# Substitutions in a minibinder against an NTF2 family protein

The target is a nuclear transport factor 2 (NTF2) family protein from Microbacteriaceae, possibly a single domain of it.

Target sequence: MVIGAPAKGGDQVEVALGFHRTLEAGDFDAFEALFTPDAVNELPFHSPVSPAEFVGAEAIAADYRKMISKRKDLQFTIHTVTTDADTNRVILEFSGRSIIGETGALYEQDYVGVFTIEGSQISRLRLYADPQRAAKALQPIR

Starting binder, 66 residues: MKYKFNESFNSEGYAKEALKILKKMIEDGDIDGDEYKSAVALARQYADDEDYEELEEILEEVEKKR

Modelled complex:
């Protein structure tokens, strides 16, 4: 994980950054533990043929395991960190870079993630990304 | 939307659902739009070995027709 701006908000920011660390490490048990059991990961810009959300820590972890296990050299870069203690939210602008294992395609994505923190866990993640980049990276290379 | 993805909260069925939708899209000739690309991406992202082999056969057949 590369941080392009100073981290703010202390403990809540560290909870949110656990998302990036555990995915980069491929540690899906630790990843699952980041979420409350009933957490929701919303995907507002989901592709036309794709899930709009994942519900529950177990389902979230299972979905990310399937997606991330097919990628190589995953690295996140954190660009900005914004906190709102009144709503227990951490807002991260970040990018990801990986190689799609099956096609060799470079996948670069830019995100905004709105992490709602409950205690020491994520109870809600609203993850914005560009569905066209994702779809393109997963097409045949021919 | 003409093609409806059956949303469930687990990933076990995503590839099979995407393959079902792809077969319908191919039958209808709808193979040049964002919905088709999305279905291909979903299938590739979640496919196990068996689903991946089926996906590749489908994609090869489509490319012969282009």
């Amino acid at each position: 994980m590369v941080i392009g701006a100073p981290a703010k908000g202390g403990d809540q920011v560290e909870v949110a950054l656990g998302f990036h660390r555990t995915l980069e490490a491929g540690d899906f048990d630790a990843f699952e533990a980041l979420f409350t059991p009933d957490a929701v990961n919303e995907l507002p810009f989901h592709s036309p043929v794709s899930p709009a959300e994942f519900v529950g820590a177990e389902a979230i972890a299972a979905d990310y395991r399937k997606m991330i296990s097919k990628r190589k050299d995953l690295q996140f870069t954190i660009h900005t960190v914004t906190t709102d203690a009144d709503t227990n939210r951490v807002i991260l602008e970040f990018s990801g870079r990986s190689i799609i294992g099956e096609t060799g395609a470079l996948y670069e994505q830019d995100y905004v993630g709105v992490f709602t923190i409950e205690g020491s866990q994520i109870s809600r993640l609203r993850l914005y990304a560009d569905p066209q980049r994702a779809a393109k990276a997963l097409q045949p290379i021919r | 939307m003409k093609y409806k993805f059956n949303e469930s909260f687990n990933s076990e069925g995503y590839a099979k659902e995407a393959l079902k939708i792809l077969k319908k899209m191919i039958e209808d000739g709808d193979i040049d739009g964002d919905e088709y690309k999305s279905a291909v991406a979903l299938a590739r992202q979640y496919a196990d070995d068996e689903d991946y082999e089926e996906l590749e056969e489908i994609l090869e057949e489509v490319e012969k027709k282009r």

The target site includes a loop from Ser47 to Ala52, the strand after it, a largely helical stretch from Ala62 to Arg71, Glu102, and the helix and tail from Gln132 to Arg142.

Every structure and outcome described here is computed rather than measured. Each candidate carries substitutions in the binder and is compared with the reference, the best design so far, initially the starting binder.

## p.Tyr14Lys

What does lysine do at this position in helix 1?

Prediction: The candidate is far inferior by the score. Binder Tyr14 packs against target Pro51, whereas the lysine variant cannot be placed reliably. A thin, flexible chain may cover proline less well than a flat ring.

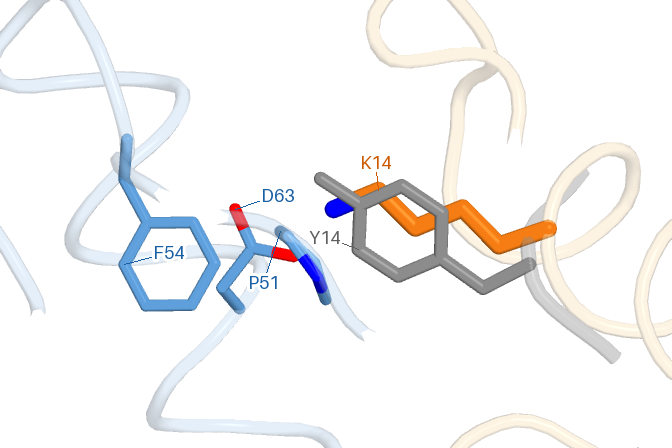
p.Tyr14Lys, overlaid on the earlier pose near target Pro51, Phe54 and Asp63, with the old side chain gray, the new one orange and target residues blue. Throughout, dashed lines are the polar contacts of just the one model drawn; the text follows the consensus of the predictions, so the two can differ.

## p.Phe9Trp

How does a larger ring fare in the binder's opening loop?

Prediction: By the score, it is far inferior. Binder Phe9 has no consistent target contact, so contacts do not explain why the modelled binding mode becomes uncertain. Tryptophan might disturb the loop itself.

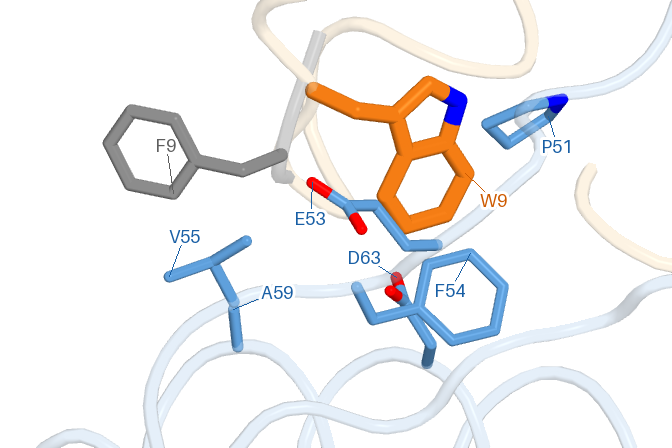
p.Phe9Trp near target Pro51, Phe54 and Asp63.

## p.Glu7Phe + p.Ser11Asp + p.Ser38Ala

What follows from changing the opening loop, helix 1 and helix 2 together?

Prediction: The combination is inferior by the score, with no dependable pose. In the reference, binder Glu7 touches target Pro51, binder Ser11 touches target Asp63, and binder Ser38 hydrogen-bonds to the target's Val49 backbone. Repulsion between the new aspartate and Asp63 is plausible, but no substitution is isolated.

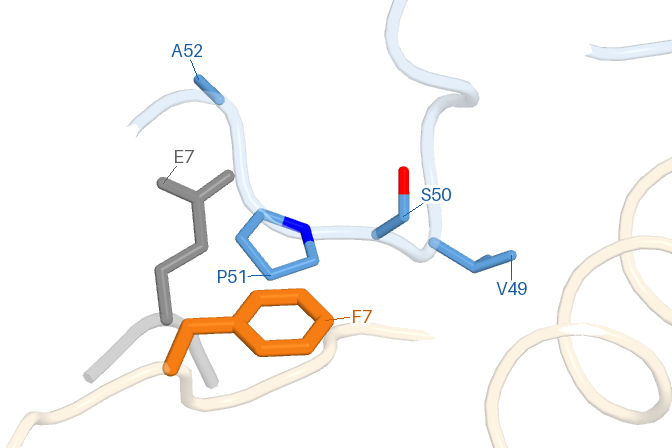
p.Glu7Phe beside target Val49 to Ala52.

## p.Ala39Val

What happens when this helix 2 alanine becomes branched?

Prediction: The score rates the candidate far inferior. Binder Ala39 rests against target Val49, and with valine the complex has no trustworthy arrangement. The space probably suits only a small side chain.

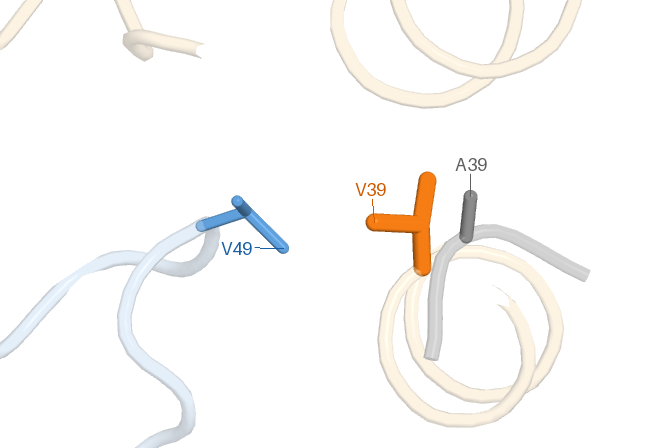
p.Ala39Val beside target Val49.

## p.Phe5Glu + p.Ala41Val + p.Glu60Ala

How do these changes to the opening loop and helices 2 and 3 compare?

Prediction: They are inferior by the score, and placement is uncertain. Binder Phe5 originally covers target Val49, Ser50 and Pro51, and binder Ala41 meets target Ala135 and Leu138; binder Glu60 has no regular partner. Either charge or added bulk on these largely nonpolar patches could be responsible.

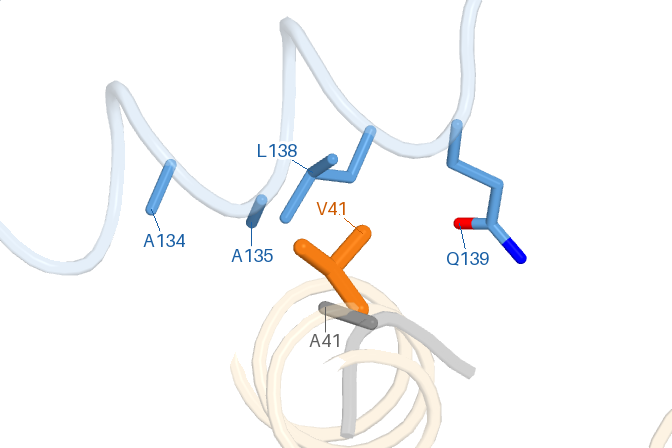
p.Ala41Val near target Ala135, Leu138 and Gln139.

## p.Phe5Ala

What is the effect of trimming this loop residue to a methyl group?

Prediction: The result is far inferior by the score, without a credible pose. Alanine cannot span target Val49 to Pro51 as binder Phe5 does. This lone substitution suggests that the ring helps anchor the binder.

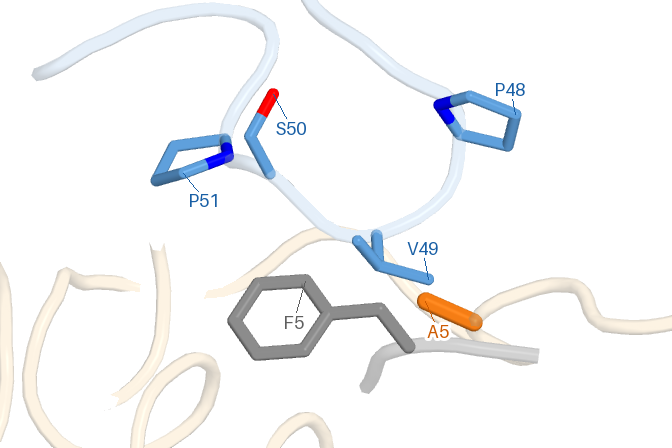
p.Phe5Ala beside target Pro48 to Pro51.

## p.Glu35Lys + p.Lys37Arg + p.Leu42Lys

How does a more positive helix 2 perform?

Prediction: By the score it is far inferior, and its position on the target is unresolved. In the reference, binder Glu35 grazes target Pro48 and Val49, binder Lys37 makes a backbone hydrogen bond to target Gln139, and binder Leu42 packs on target Val49. Burying lysine against valine is a likely cost, though untested alone.

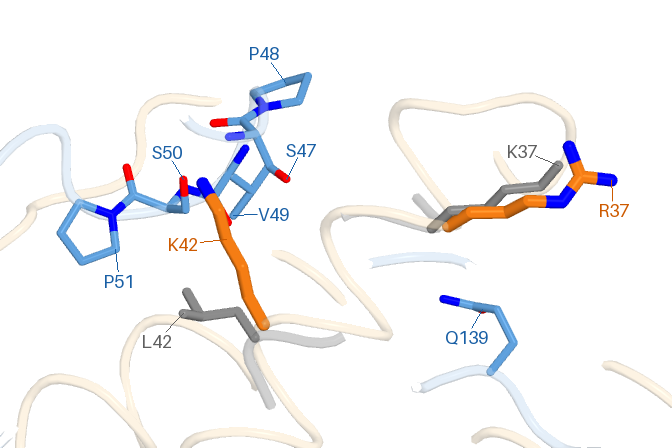
p.Lys37Arg and p.Leu42Lys, overlaid on the earlier pose near target Val49, Ser50 and Gln139.

## p.Phe5Gln + p.Tyr14Glu + p.Asp34Glu

What if two aromatics become polar and a helix 2 acid lengthens?

Prediction: This candidate is inferior by the score, with no reliable pose. Binder Phe5 and Tyr14 both pack on target Pro51 beforehand, while binder Asp34 only brushes target Gln132. Removing both rings, or putting an acid near target Asp63, may explain the decline.

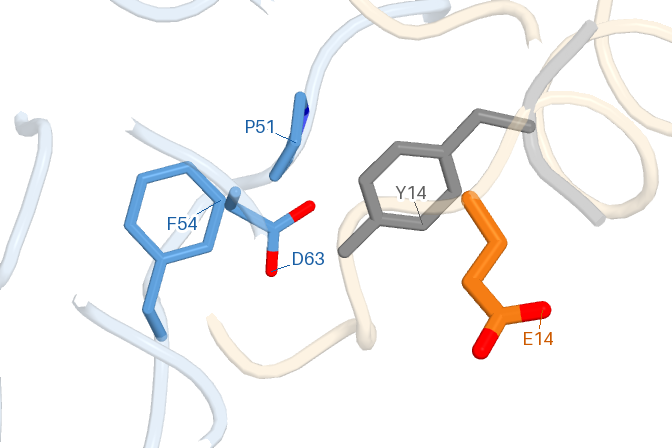
p.Tyr14Glu near target Pro51, Phe54 and Asp63.

## p.Ile21Phe + p.Met25Pro + p.Ala41Pro

What do an added ring and prolines do in helices 1 and 2?

Prediction: The score ranks the set inferior, and the complex is poorly defined. Binder Ile21 and Met25 originally skim target Val49, and binder Ala41 fits against target Ala135 and Leu138. Proline lacks the amide hydrogen that helices use, so distortion is a reasonable suspicion.

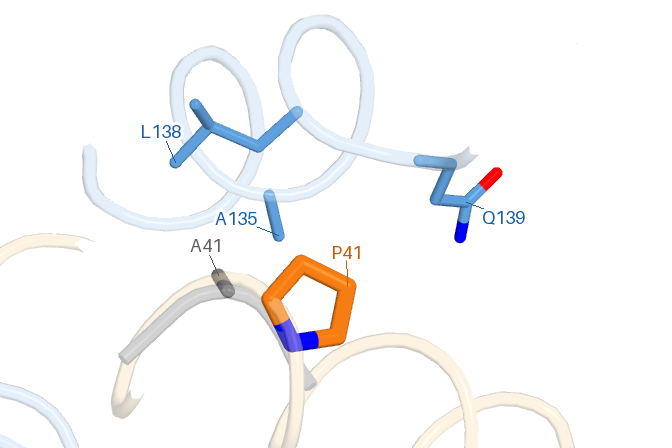
p.Ala41Pro near target Ala135, Leu138 and Gln139.

## p.Glu7Arg + p.Lys37Pro + p.Ala41Gly

How does a loop charge reversal fare alongside proline and glycine in helix 2?

Prediction: Together they are inferior by the score, leaving no convincing pose. The reference sets binder Glu7 on target Pro51, binder Lys37 on target Gln139, and binder Ala41 on target Ala135 and Leu138. Proline and glycine may both destabilize the helix, but their shares cannot be separated.

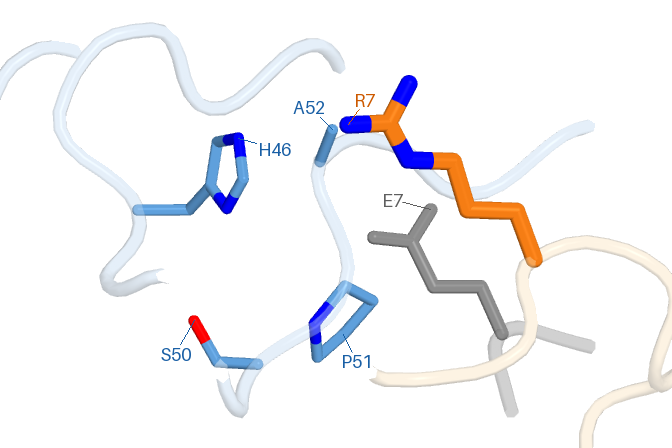
p.Glu7Arg near target His46, Ser50, Pro51 and Ala52.

## p.Phe5Ser + p.Glu7Leu + p.Arg44Glu

What comes of two loop changes and a charge reversal in helix 2?

Prediction: The outcome is inferior by the score, with doubtful placement. Binder Phe5 and Glu7 originally contact target Pro51; binder Arg44 packs on target Thr103 and Leu138 and hydrogen-bonds to the latter's backbone. Losing the Phe5 ring could suffice, and the new glutamate might also repel target Glu102.

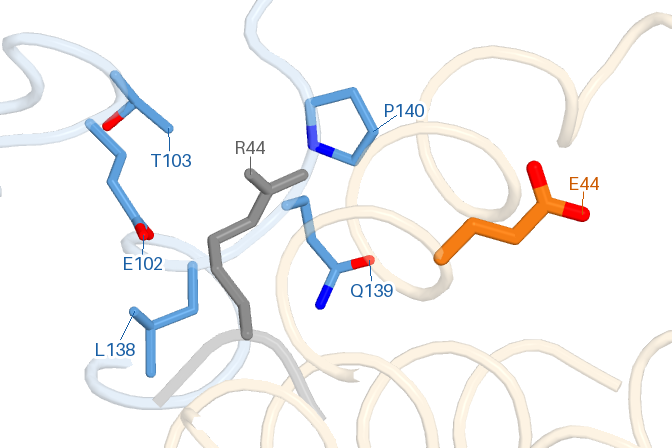
p.Arg44Glu, overlaid on the earlier pose near target Glu102, Thr103 and Leu138.

## p.Met1Leu + p.Tyr52Asn

How do changes at the first residue and in helix 3 compare?

Prediction: The candidate is about level by the score, so the reference stays. Binder Leu1 lacks methionine's contact with target Pro48, and binder Asn52 only grazes target Glu102, where tyrosine packs. Binder Ser11 gains a hydrogen bond to target Asp63, while binder Gln45 loses its backbone bond to target Lys70. The substituted positions appear peripheral.

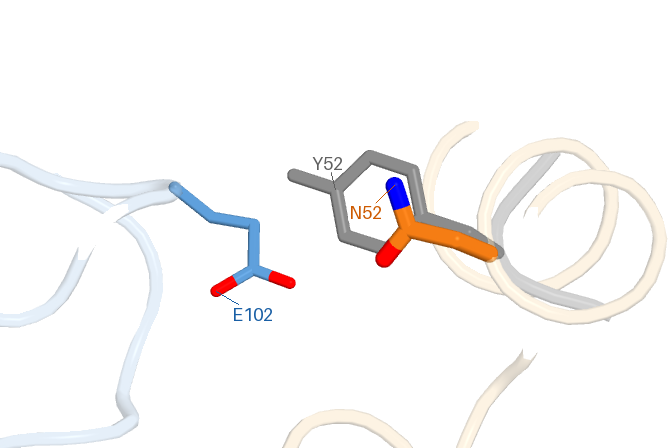
p.Tyr52Asn beside target Glu102.

## p.Ser38Ala + p.Arg44Val

What happens when two polar residues of helix 2 become small and nonpolar?

Prediction: The pair is far superior by the score and becomes the reference. Binder Ala38 gives up serine's hydrogen bond to the target's Val49 backbone and only lightly touches target Ser47, Val49 and Ala135. Binder Val44 keeps the backbone bond to target Lys70 but trades arginine's contacts with target Thr103 and Leu138 for packing on Glu102 and Pro140. Binder Val40 also gains packing on that proline.

Closer nonpolar packing may outweigh the lost hydrogen bonds. Neither substitution earns the credit alone, and p.Ser38Ala also appears in an earlier, inferior combination.

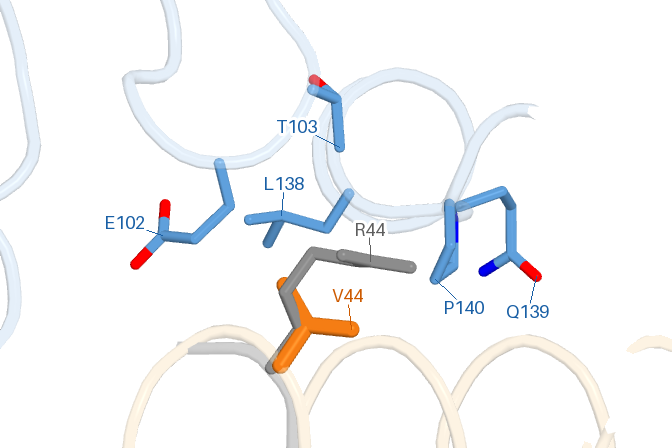
p.Arg44Val near target Glu102, Leu138 and Pro140.

## p.Ala39Lys

How does a long, charged side chain fare at this helix 2 position?

Prediction: It is far inferior by the score, and no pose is dependable. Binder Ala39 only just reaches target Val49 in this reference, yet lysine fares as poorly as valine does earlier, which again suggests limited room.

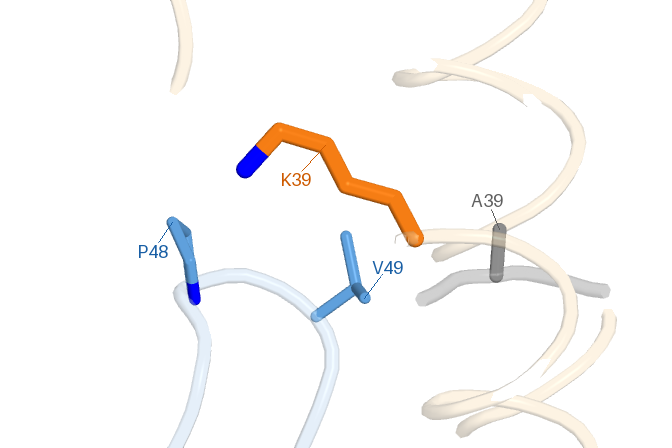
p.Ala39Lys near target Pro48 and Val49.

## p.Tyr14Arg

What does arginine do at this position in helix 1?

Prediction: By the score the candidate is superior, and it is carried forward. Binder Tyr14 packs on target Pro51 and Phe54 in the reference. Arginine retains the proline contact and forms a salt bridge with target Asp63, while binder Ser11 gains packing on target Ala62.

Charge alone seems insufficient, given the lysine result, although that comes from the starting background. Arginine's flat guanidinium group may combine ring-like packing with the reach to pair with aspartate.

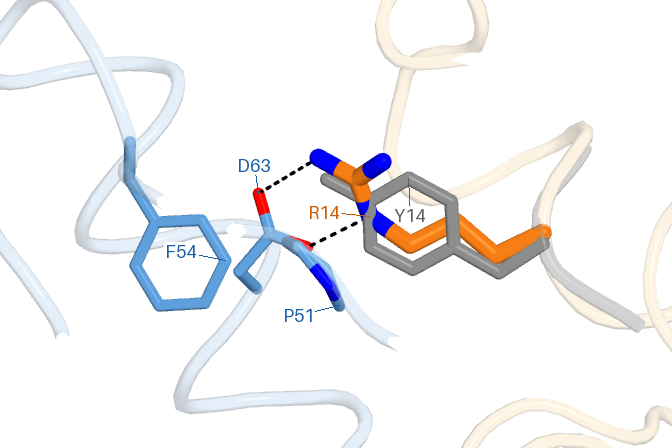
p.Tyr14Arg near target Pro51, Phe54 and Asp63.

## p.Leu42Val + p.Ala47Asn + p.Glu60Asp

What follows from changing helix 2, the next loop and helix 3?

Prediction: The combination is superior by the score and replaces the reference. Binder Val42 packs on target Ser50, where leucine meets Val49. Binder Asn47 preserves alanine's backbone bond to target Lys70. Binder Asp60 forms a salt bridge with target Arg142, which glutamate scarcely touches.

Elsewhere, binder Arg14 gains packing on target Phe54 and binder Ala39 on target Val49, while binder Val44 loses target Glu102. The salt bridge and repacking could both contribute.

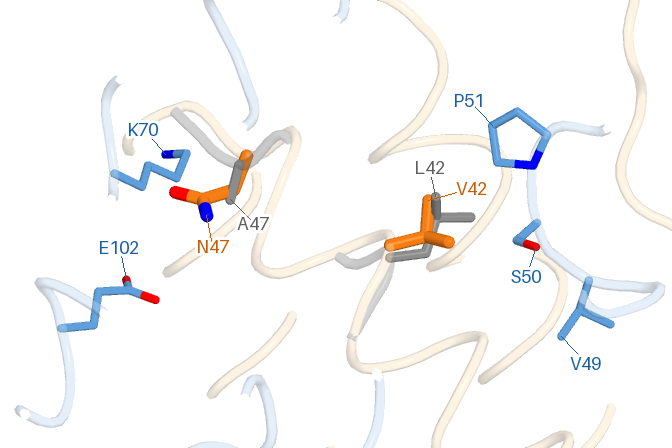
p.Leu42Val and p.Ala47Asn near target Val49, Ser50 and Lys70.

## The resulting design

The best design carries p.Tyr14Arg + p.Ser38Ala + p.Leu42Val + p.Arg44Val + p.Ala47Asn + p.Glu60Asp. It is far superior to the start by the score, and its interface is predicted with confidence.

Final sequence: MKYKFNESFNSEGRAKEALKILKKMIEDGDIDGDEYKAAVAVAVQYNDDEDYEELEEILDEVEKKR

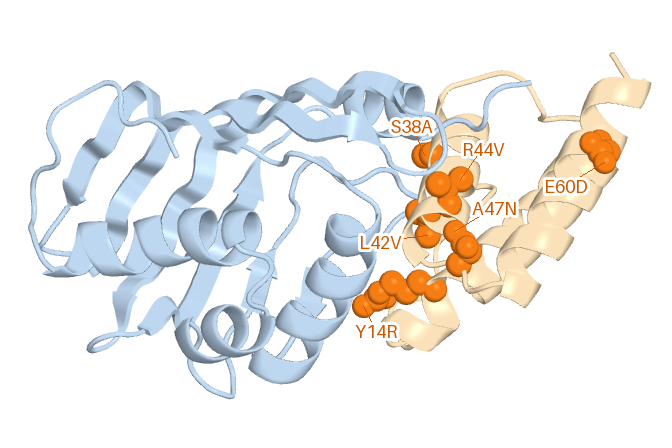
The final complex, with the target pale blue, the binder pale orange and side chains that differ from the start as orange spheres.

## What this target wants from a binder

The predictions favor covering the target's Val49 to Pro51 loop with an aromatic ring at binder position 5, a small alanine at 39 and a nonpolar residue at 42. Against target Ala135, Leu138 and Pro140, they favor compact nonpolar side chains: binder Val40, Ala41 and Val44, the last introduced together with Ala38.

Around this packing, the models favor matched charges: binder Arg14 with target Asp63, binder Glu12 with target Lys66, and binder Glu56 and Asp60 with target Arg142. Only Arg14 is tested alone. Binder Gln45 and Tyr46, never substituted, pack on target Met67 and hydrogen-bond to target Arg71 and Asp63, respectively.

The predictions disfavor stripping the ring from binder position 5, enlarging position 39, and placing tryptophan at 9 or lysine at 14. With less certainty, since the evidence comes from combinations, they also disfavor helical prolines, lysine at 42 and acids facing target Asp63.